# Nanobody design against a Pseudomonas CdiI immunity protein

The target is a CdiI immunity protein domain-containing protein from Pseudomonas, possibly a single domain of it: MNKPLTELQQFFGAYFNQDWTEEYSSADEVIDSFLQDSSKDVIISVKKEILELINSYTNESDLQENLLYEQYCYYYYSHQWPSGLLWLSHIMKKFDKYLNTMKF

The starting binder is a nanobody (VHH): QVQLVESGGGLVQAGGSLRLSCGASGTISRILIMGWYRQASGKQRELVASILISGLAIYADSVKGRFTISRDNAKNTVYLQMNSLKPEDTAVYYCKAEVITDLRLLEYWGQGTQVTVSS

Predicted complex (target, then binder):
Amino acid sequence: MNKPLTELQQFFGAYFNQDWTEEYSSADEVIDSFLQDSSKDVIISVKKEILELINSYTNESDLQENLLYEQYCYYYYSHQWPSGLLWLSHIMKKFDKYLNTMKF
Amino acid sequence: QVQLVESGGGLVQAGGSLRLSCGASGTISRILIMGWYRQASGKQRELVASILISGLAIYADSVKGRFTISRDNAKNTVYLQMNSLKPEDTAVYYCKAEVITDLRLLEYWGQGTQVTVSS
């Protein structure tokens, strides 16, 4: 039986799909597009799932495998980030900055 | 709440060594990243070194080969071994920690410790 996709799987799978570089020139541009497209509730749900992911891994190889095979993220972050934990922390910071601008 | 306390700063001659320590205390669940930043008078604060919970260390180019960062996860303490010190290493050194709480990733800063390298 197929399970429904999580909000994190939908974010990574839709925005960081196998062909994402055809539409976007950088990973930050992808993240910004997701933020602009998404409701506050969706952003908060994805944020919580990213935090759970960060909390679940201390081994970088296991995190890398999870991001690709379980979360469907086709961004090869190791070209620009020395660890996946640093990249995920960067996403969290971008989310928090954007959410603060929505407080009206 | 988490408090960071730096120690080990002081005055040293060029070519000398110092070891900085930073202990984290308070309500601590998990510290993802600990690191050292420095700010020379009239300059912006810059990264010196950071170390992930995994043990992966990252260094600024200006200190590679001279400085070594390490952490003791059981004591929530980070260390910076500074060798071959130069006058341009003179700055206030700040400890930083990124801490995972239930629903947040929070940044904490120490008050800083002065390092002065005389020629």
């Amino acid at each position: 039986m197929n399970k429904p996709l999580t909000e994190l799987q939908q974010f990574f799978g839709a925005y960081f799909n196998q062909d994402w570089t055809e539409e976007y020139s950088s990973a930050d541009e992808v993240i910004d597009s997701f933020l602009q497209d998404s409701s506050k509730d969706v952003i908060i749900s994805v944020k919580k799932e990213i935090l759970e992911l960060i909390n679940s891994y201390t081994n970088e190889s296991d995190l890398q495998e999870n991001l690709l095979y379980e979360q469907y993220c086709y961004y090869y972050y190791s070209h620009q980030w020395p660890s996946g934990l640093l990249w995920l922390s960067h996403i969290m910071k971008k989310f928090d900055k954007y959410l603060n601008t929505m407080k009206f | 709440q988490v408090q960071l306390v730096e120690s080990g700063g002081g005055l040293v001659q060029a070519g000398g060594s110092l070891r900085l320590s930073c202990g984290a205390s308070g309500t601590i669940s998990r510290i993802l990243i600990m690191g050292w930043y420095r700010q020379a008078s009239g300059k912006q604060r810059e990264l010196v070194a950071s170390i992930l919970i995994s043990g992966l260390a990252i260094y600024a180019d200006s200190v590679k080969g001279r400085f070594t960062i390490s952490r003791d996860n059981a004591k929530n303490t980070v260390y910076l071994q500074m060798n071959s010190l130069k006058p341009e290493d003179t700055a206030v050194y700040y400890c930083k920690a990124e801490v995972i709480t239930d629903l947040r990733l929070l940044e904490y800063w120490g008050q800083g410790t002065q390092v002065t390298v005389s020629s």

Residues are numbered sequentially along each chain, without an antibody numbering scheme. All structures and binding effects here are computed, and none comes from an experiment.

The site is mostly helical. It combines hydrophobic target residues, including L51, I54, L85 and L86, with polar and charged ones such as N55, T58 and K93. At the start, the nanobody's CDR1 loop hydrogen-bonds to target N55 and Y57 through R30 and sets L32 against target I54 and L85. CDR2 covers target T58, P82, L85 and L86. CDR3 rests on target K48 and S89, while its E98 and E107 form salt bridges with target K93.

Each variant is compared with the best design so far, called the parent.

1. S54N in CDR2 and D102S in CDR3 leave predicted affinity about the same. Binder S54 only grazes target T58, whereas the longer asparagine lies against it and hydrogen-bonds to its backbone. Binder position 102 skims target L51 as either aspartate or serine. The added hydrogen bond brings no net benefit in this pairing, and the starting design remains the parent.

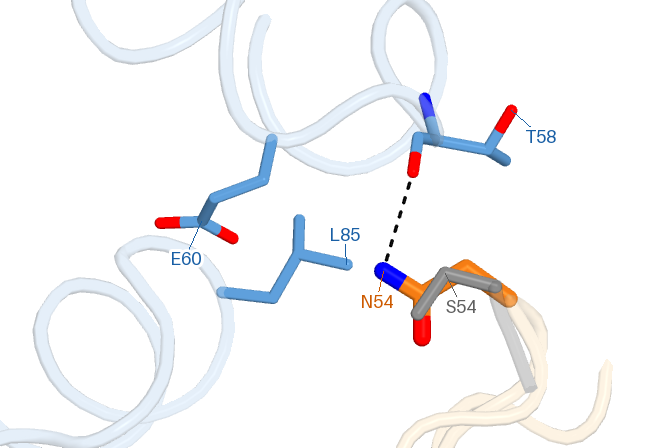
S54N, with the old side chain in gray, the new one in orange, and target T58, E60 and L85 in blue. Only one of the repeated predictions is pictured each time, with dashes for its possible hydrogen bonds; the discussion ignores those that don't recur across predictions.

2. With S54V and I58V, both in CDR2, predicted affinity decreases. In the parent, S54 lightly touches target T58 and I58 rests on target P82. The variant has no reliably modelled binding position, so its contacts are unknown. Losing a hydroxyl at 54 or shortening the side chain at 58 could each be responsible.

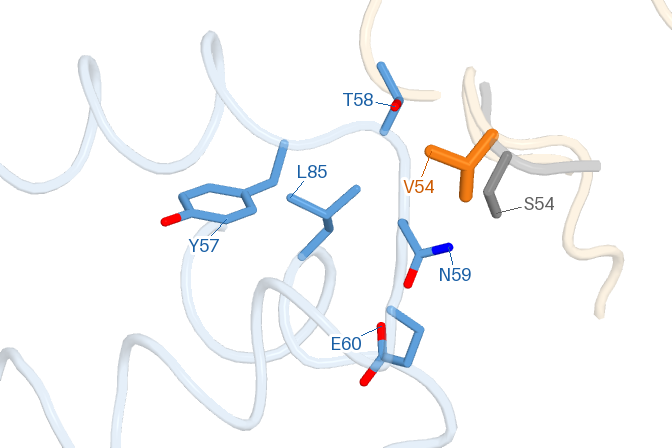
S54V beside target Y57, T58, N59, E60 and L85.

3. Pairing L32I in CDR1 with I58Q in CDR2 decreases predicted affinity. Both mutations alter hydrophobic contacts: binder L32 sits against target I54 and L85, and binder I58 against target P82. Isoleucine branches closer to the backbone than leucine, and glutamine adds a polar amide. Either might disturb the fit, but the modelled complex is too uncertain to say.

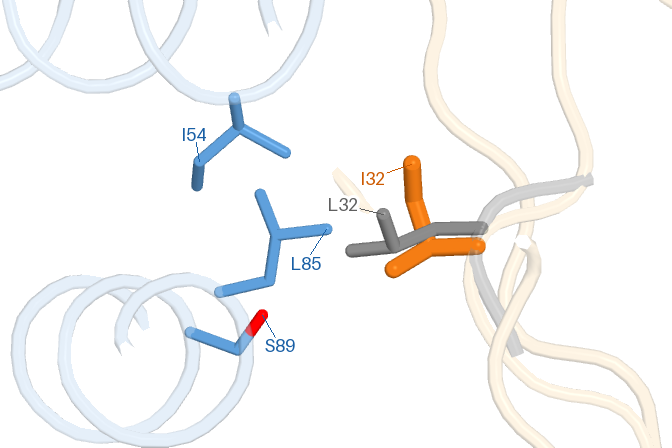
L32I with target I54, L85 and S89.

4. The CDR3 mutation L105R sharply decreases predicted affinity. The parent's leucine lies against target S89, near the hydrophobic target residues L51 and M92. The variant cannot be placed on the target with confidence, but a long, charged arginine is plausibly hard to accommodate in such nonpolar surroundings.

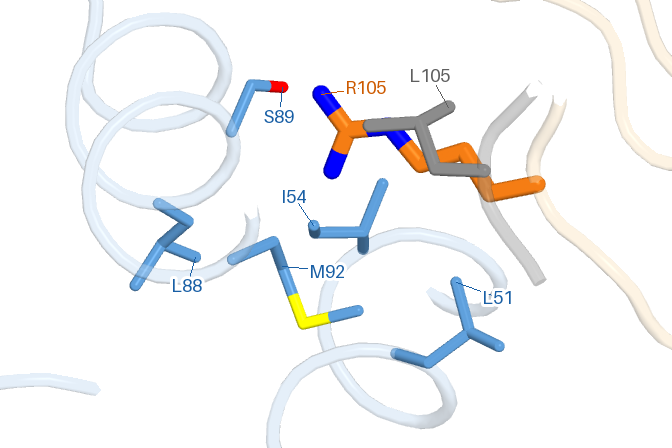
L105R laid onto the earlier design's pose, with target L51, I54, L88, S89 and M92.

5. R30L, in CDR1, makes little difference to predicted affinity. The arginine leans on target N55 and hydrogen-bonds to its side chain and to the backbone of target N55 and Y57. Leucine keeps only a faint contact with N55, and the salt bridge from binder E107 to target K93 also disappears. The contacts do not explain why these losses are tolerated. The parent keeps R30.

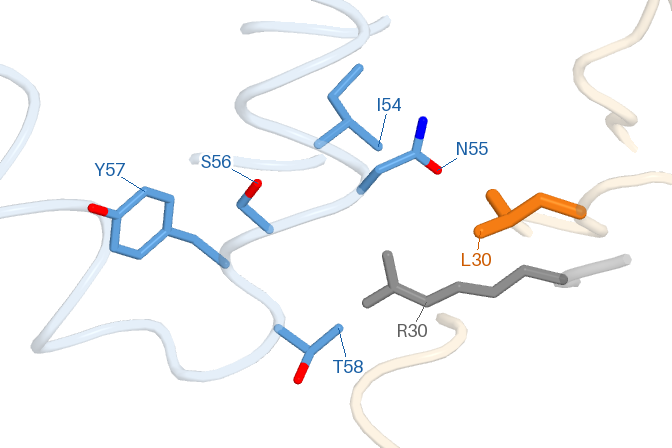
R30L alongside the target stretch from I54 to T58.

6. After I100V and T101N in CDR3, predicted affinity is essentially unchanged. Isoleucine and valine at 100 both just brush target L51, I54 and N55, and neither residue at 101 holds a steady contact. Binder R30 loses its hydrogen bond to the target N55 side chain, with no evident net cost. Neither mutation is kept.

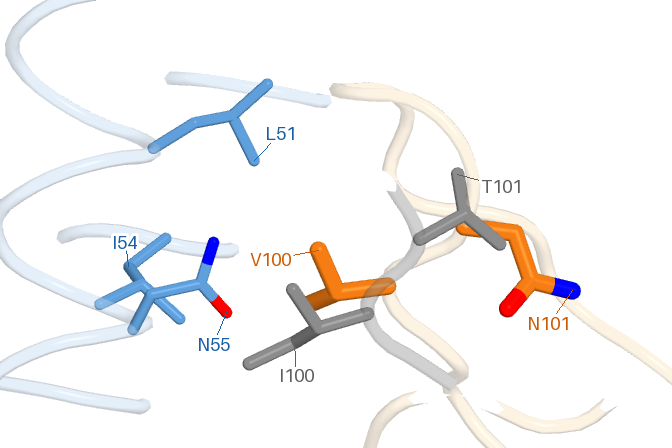
I100V and T101N near target L51, I54 and N55.

7. R104S, in CDR3, increases predicted affinity. The arginine only grazes target L51, while the serine hydrogen-bonds to target D96. A short hydroxyl side chain suits a carboxylate partner, and removing a positive charge near target K47 may also help. The gain comes despite the loss of binder E107's salt bridge to target K93, and this variant becomes the parent.

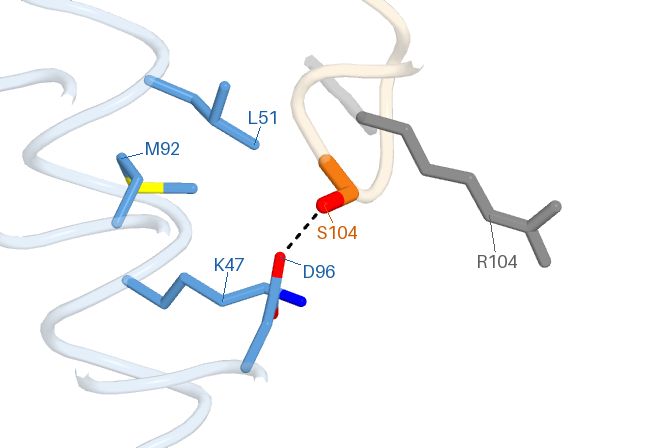
R104S among target K47, L51, M92 and D96.

8. With R30Y in CDR1, predicted affinity decreases. In this parent, R30 hydrogen-bonds to target N55 and T58, whereas tyrosine merely skims them and target I54. The bond from binder S104 to target D96 also goes, as does binder I100's packing against target N55. Gains elsewhere, including binder E107's salt bridge to target K93, apparently do not compensate.

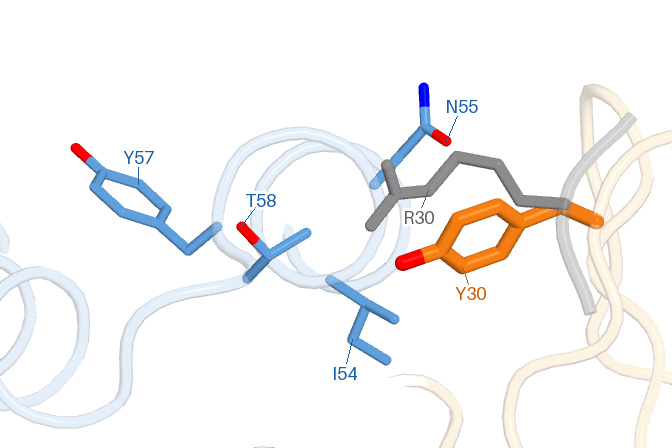
R30Y with target I54, N55, Y57 and T58.

9. T101N alone, in CDR3, decreases predicted affinity. The threonine has only a marginal contact with target L51, and the asparagine has no stable partner. Nearby, binder L103 gains packing against target K48 and L51 but loses its backbone hydrogen bond to target K47, and binder S104 lets go of target D96. An indirect effect on loop shape could explain why T101N is tolerated in variant 6, which has no S104 bond to lose.

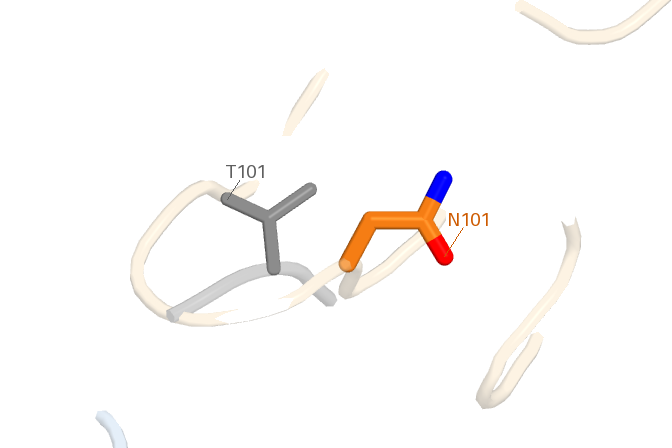
T101N, with no target residue close enough to be drawn.

10. Combining R30F and L32I in CDR1 produces a large decrease in predicted affinity. Phenylalanine still lies against target N55 but cannot make arginine's side-chain hydrogen bonds. Isoleucine at 32 keeps target I54 and loses target L85, and binder S104 again loses its bond to target D96. The cost cannot be assigned to one mutation, though both variants containing L32I have now fared poorly.

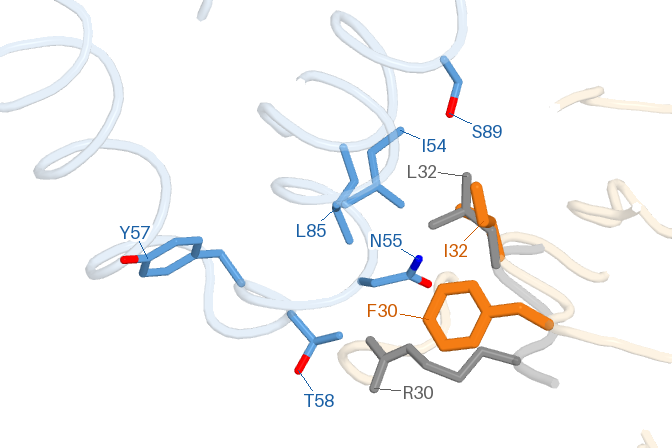
R30F and L32I with target I54, N55, Y57, T58, L85 and S89.

11. With L52I in CDR2 and E107D in CDR3, predicted affinity increases. The parent's L52 rests on target L86, while isoleucine spans both L85 and L86. Binder E107 has no steady partner here, and the shorter aspartate lightly touches target K93. Binder I33, S54 and I100 also gain packing against target L86, E60 and L51, respectively. A closer overall fit seems likely, although neither mutation is tested alone. Both carry forward.

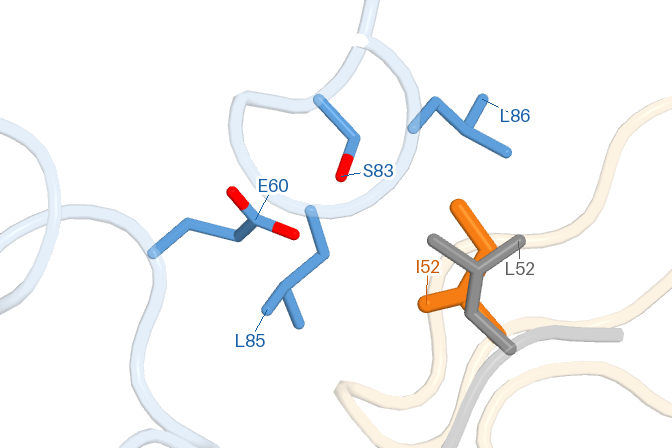
L52I next to target E60, S83, L85 and L86.

12. E98D and S104R, both in CDR3, steeply decrease predicted affinity. Aspartate at 98 preserves the salt bridge with target K93 but loses glutamate's hydrogen bond to target S89, probably for lack of reach. Arginine at 104 gives up the bond to target D96 and puts its positive charge close to target K47. That agrees with variant 7, although E98D may share the blame.

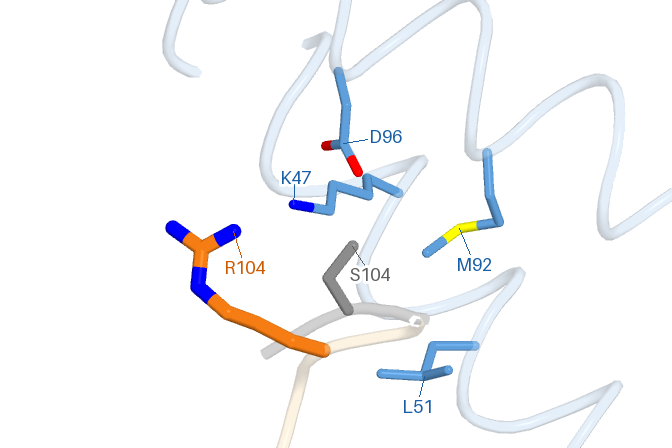
S104R with target K47, L51, M92 and D96.

13. When R30A in CDR1 joins T101V in CDR3, predicted affinity decreases greatly. Alanine makes no stable contact, abandoning arginine's hydrogen bonds to target N55, Y57 and T58. Valine at 101 loses a glancing contact with target L51, and neighboring binder I100 stops packing against target I54 and N55. Since R30L is tolerated in an earlier parent and T101N alone is costly, either position could contribute.

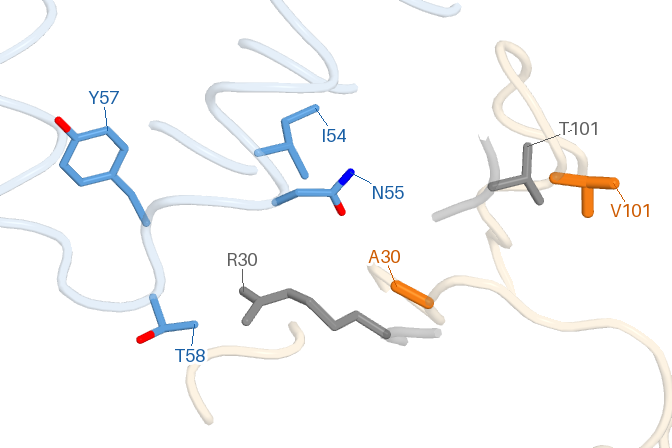
R30A and T101V with target I54, N55, Y57 and T58.

14. The adjacent CDR3 mutations S104Y and L105I bring a large decrease in predicted affinity. Tyrosine presses against target D96 without reproducing serine's hydrogen bond. Isoleucine at 105 retains target S89 and M92 but loses target L51, and binder I100 loses its packing on target L51 and N55. A bulky ring may fit poorly beside the carboxylate, though this pair alone cannot separate the two effects.

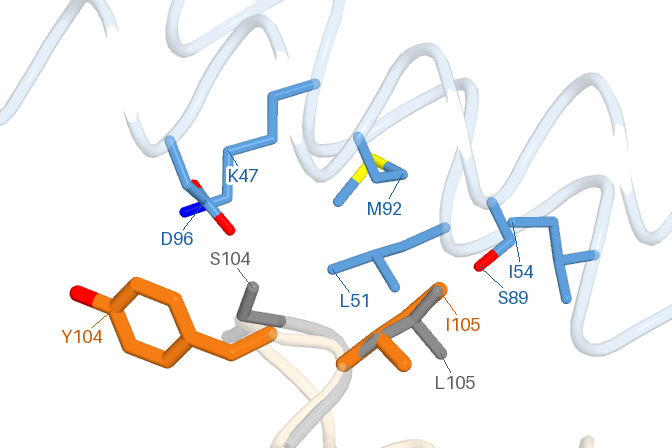
S104Y and L105I with target K47, L51, I54, S89, M92 and D96.

15. Together, I100V and L105I in CDR3 increase predicted affinity. Binder I100 contacts target L51, I54 and N55, and valine keeps only L51. Isoleucine at 105 again holds target S89 and M92 while releasing L51. Elsewhere, binder S54 gains a hydrogen bond to target E60, and binder R30 trades its bond to the target N55 side chain for one to the backbone of target I54. The reshaped CDR3 may let the other loops settle more favorably. Both mutations enter the parent, and the result points to S104Y as the likelier problem in variant 14.

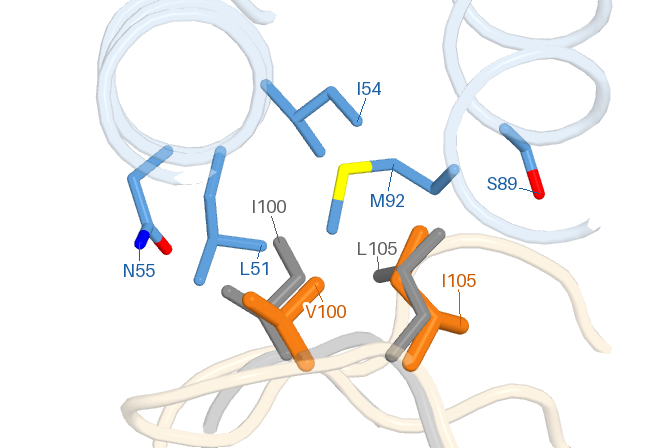
I100V and L105I with target L51, I54, N55, S89 and M92.

16. On its own, L32S in CDR1 strongly decreases predicted affinity. Leucine bridges target I54 and L85, whereas the small, polar serine reaches only L85. Binder S54 also loses both its hydrogen bond and its packing with target E60. The leucine probably fills a hydrophobic space and helps keep neighboring CDR2 in position.

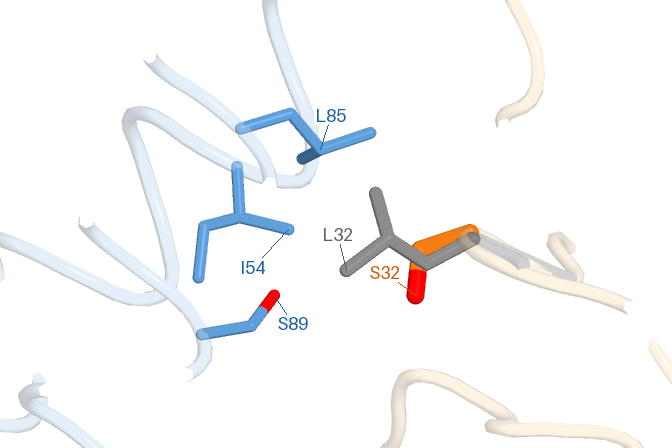
L32S beside target I54, L85 and S89.

17. With S104G in CDR3, predicted affinity decreases. Glycine has no hydroxyl to offer target D96 and makes only faint contacts with target K47, L51 and M92. It may also loosen the loop. Serine's advantage therefore seems to involve its hydrogen bond as well as its small size.

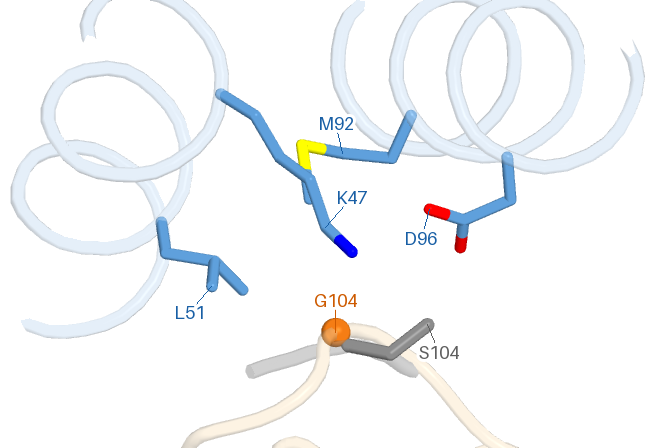
S104G among target K47, L51, M92 and D96.

The best design overall is variant 15, which carries L52I, I100V, R104S, L105I and E107D. Its predicted affinity is much higher than that of the starting nanobody, and its interface is modelled with moderate confidence.

Its sequence is: QVQLVESGGGLVQAGGSLRLSCGASGTISRILIMGWYRQASGKQRELVASIIISGLAIYADSVKGRFTISRDNAKNTVYLQMNSLKPEDTAVYYCKAEVVTDLSILDYWGQGTQVTVSS

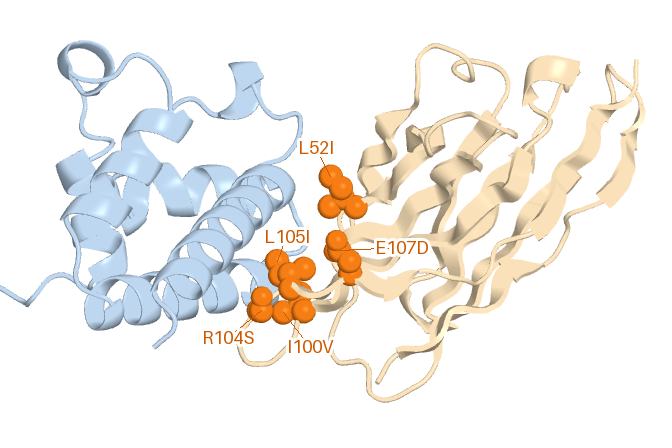
The final complex, with the target in pale blue, the binder in pale orange and side chains that differ from the start as orange spheres.

Against this target, the predictions favor a core of medium-sized aliphatic side chains. Binder L32 spans target I54 and L85, I52 covers target L85 and L86, and I33 adds to the contact with L86. In CDR3, V100 meets target L51 and I105 meets target S89 and M92. Binder L56 and I58 rest on target P82. The choices at binder positions 52, 100, 105 and 107 are supported only as parts of pairs.

Around that core, the predictions favor well-placed polar groups. The clearest case is serine at binder 104, hydrogen-bonded to target D96, which outperforms both arginine and glycine. The final model also pairs binder E98 with target K93, binder S54 with target E60, and the backbone of binder L103 with target K47. Arginine at binder 30 bonds to target T58 and the backbone of target I54 and Y57, and no replacement tried improves on it, although leucine is tolerated in the starting design.

The predictions argue against serine at binder 32, arginine at 105, bulky side chains or glycine at 104, and aromatic rings at 30. They also advise care with binder T101, which hardly touches the target but appears to support its neighbors' hydrogen bonds once S104 is in place.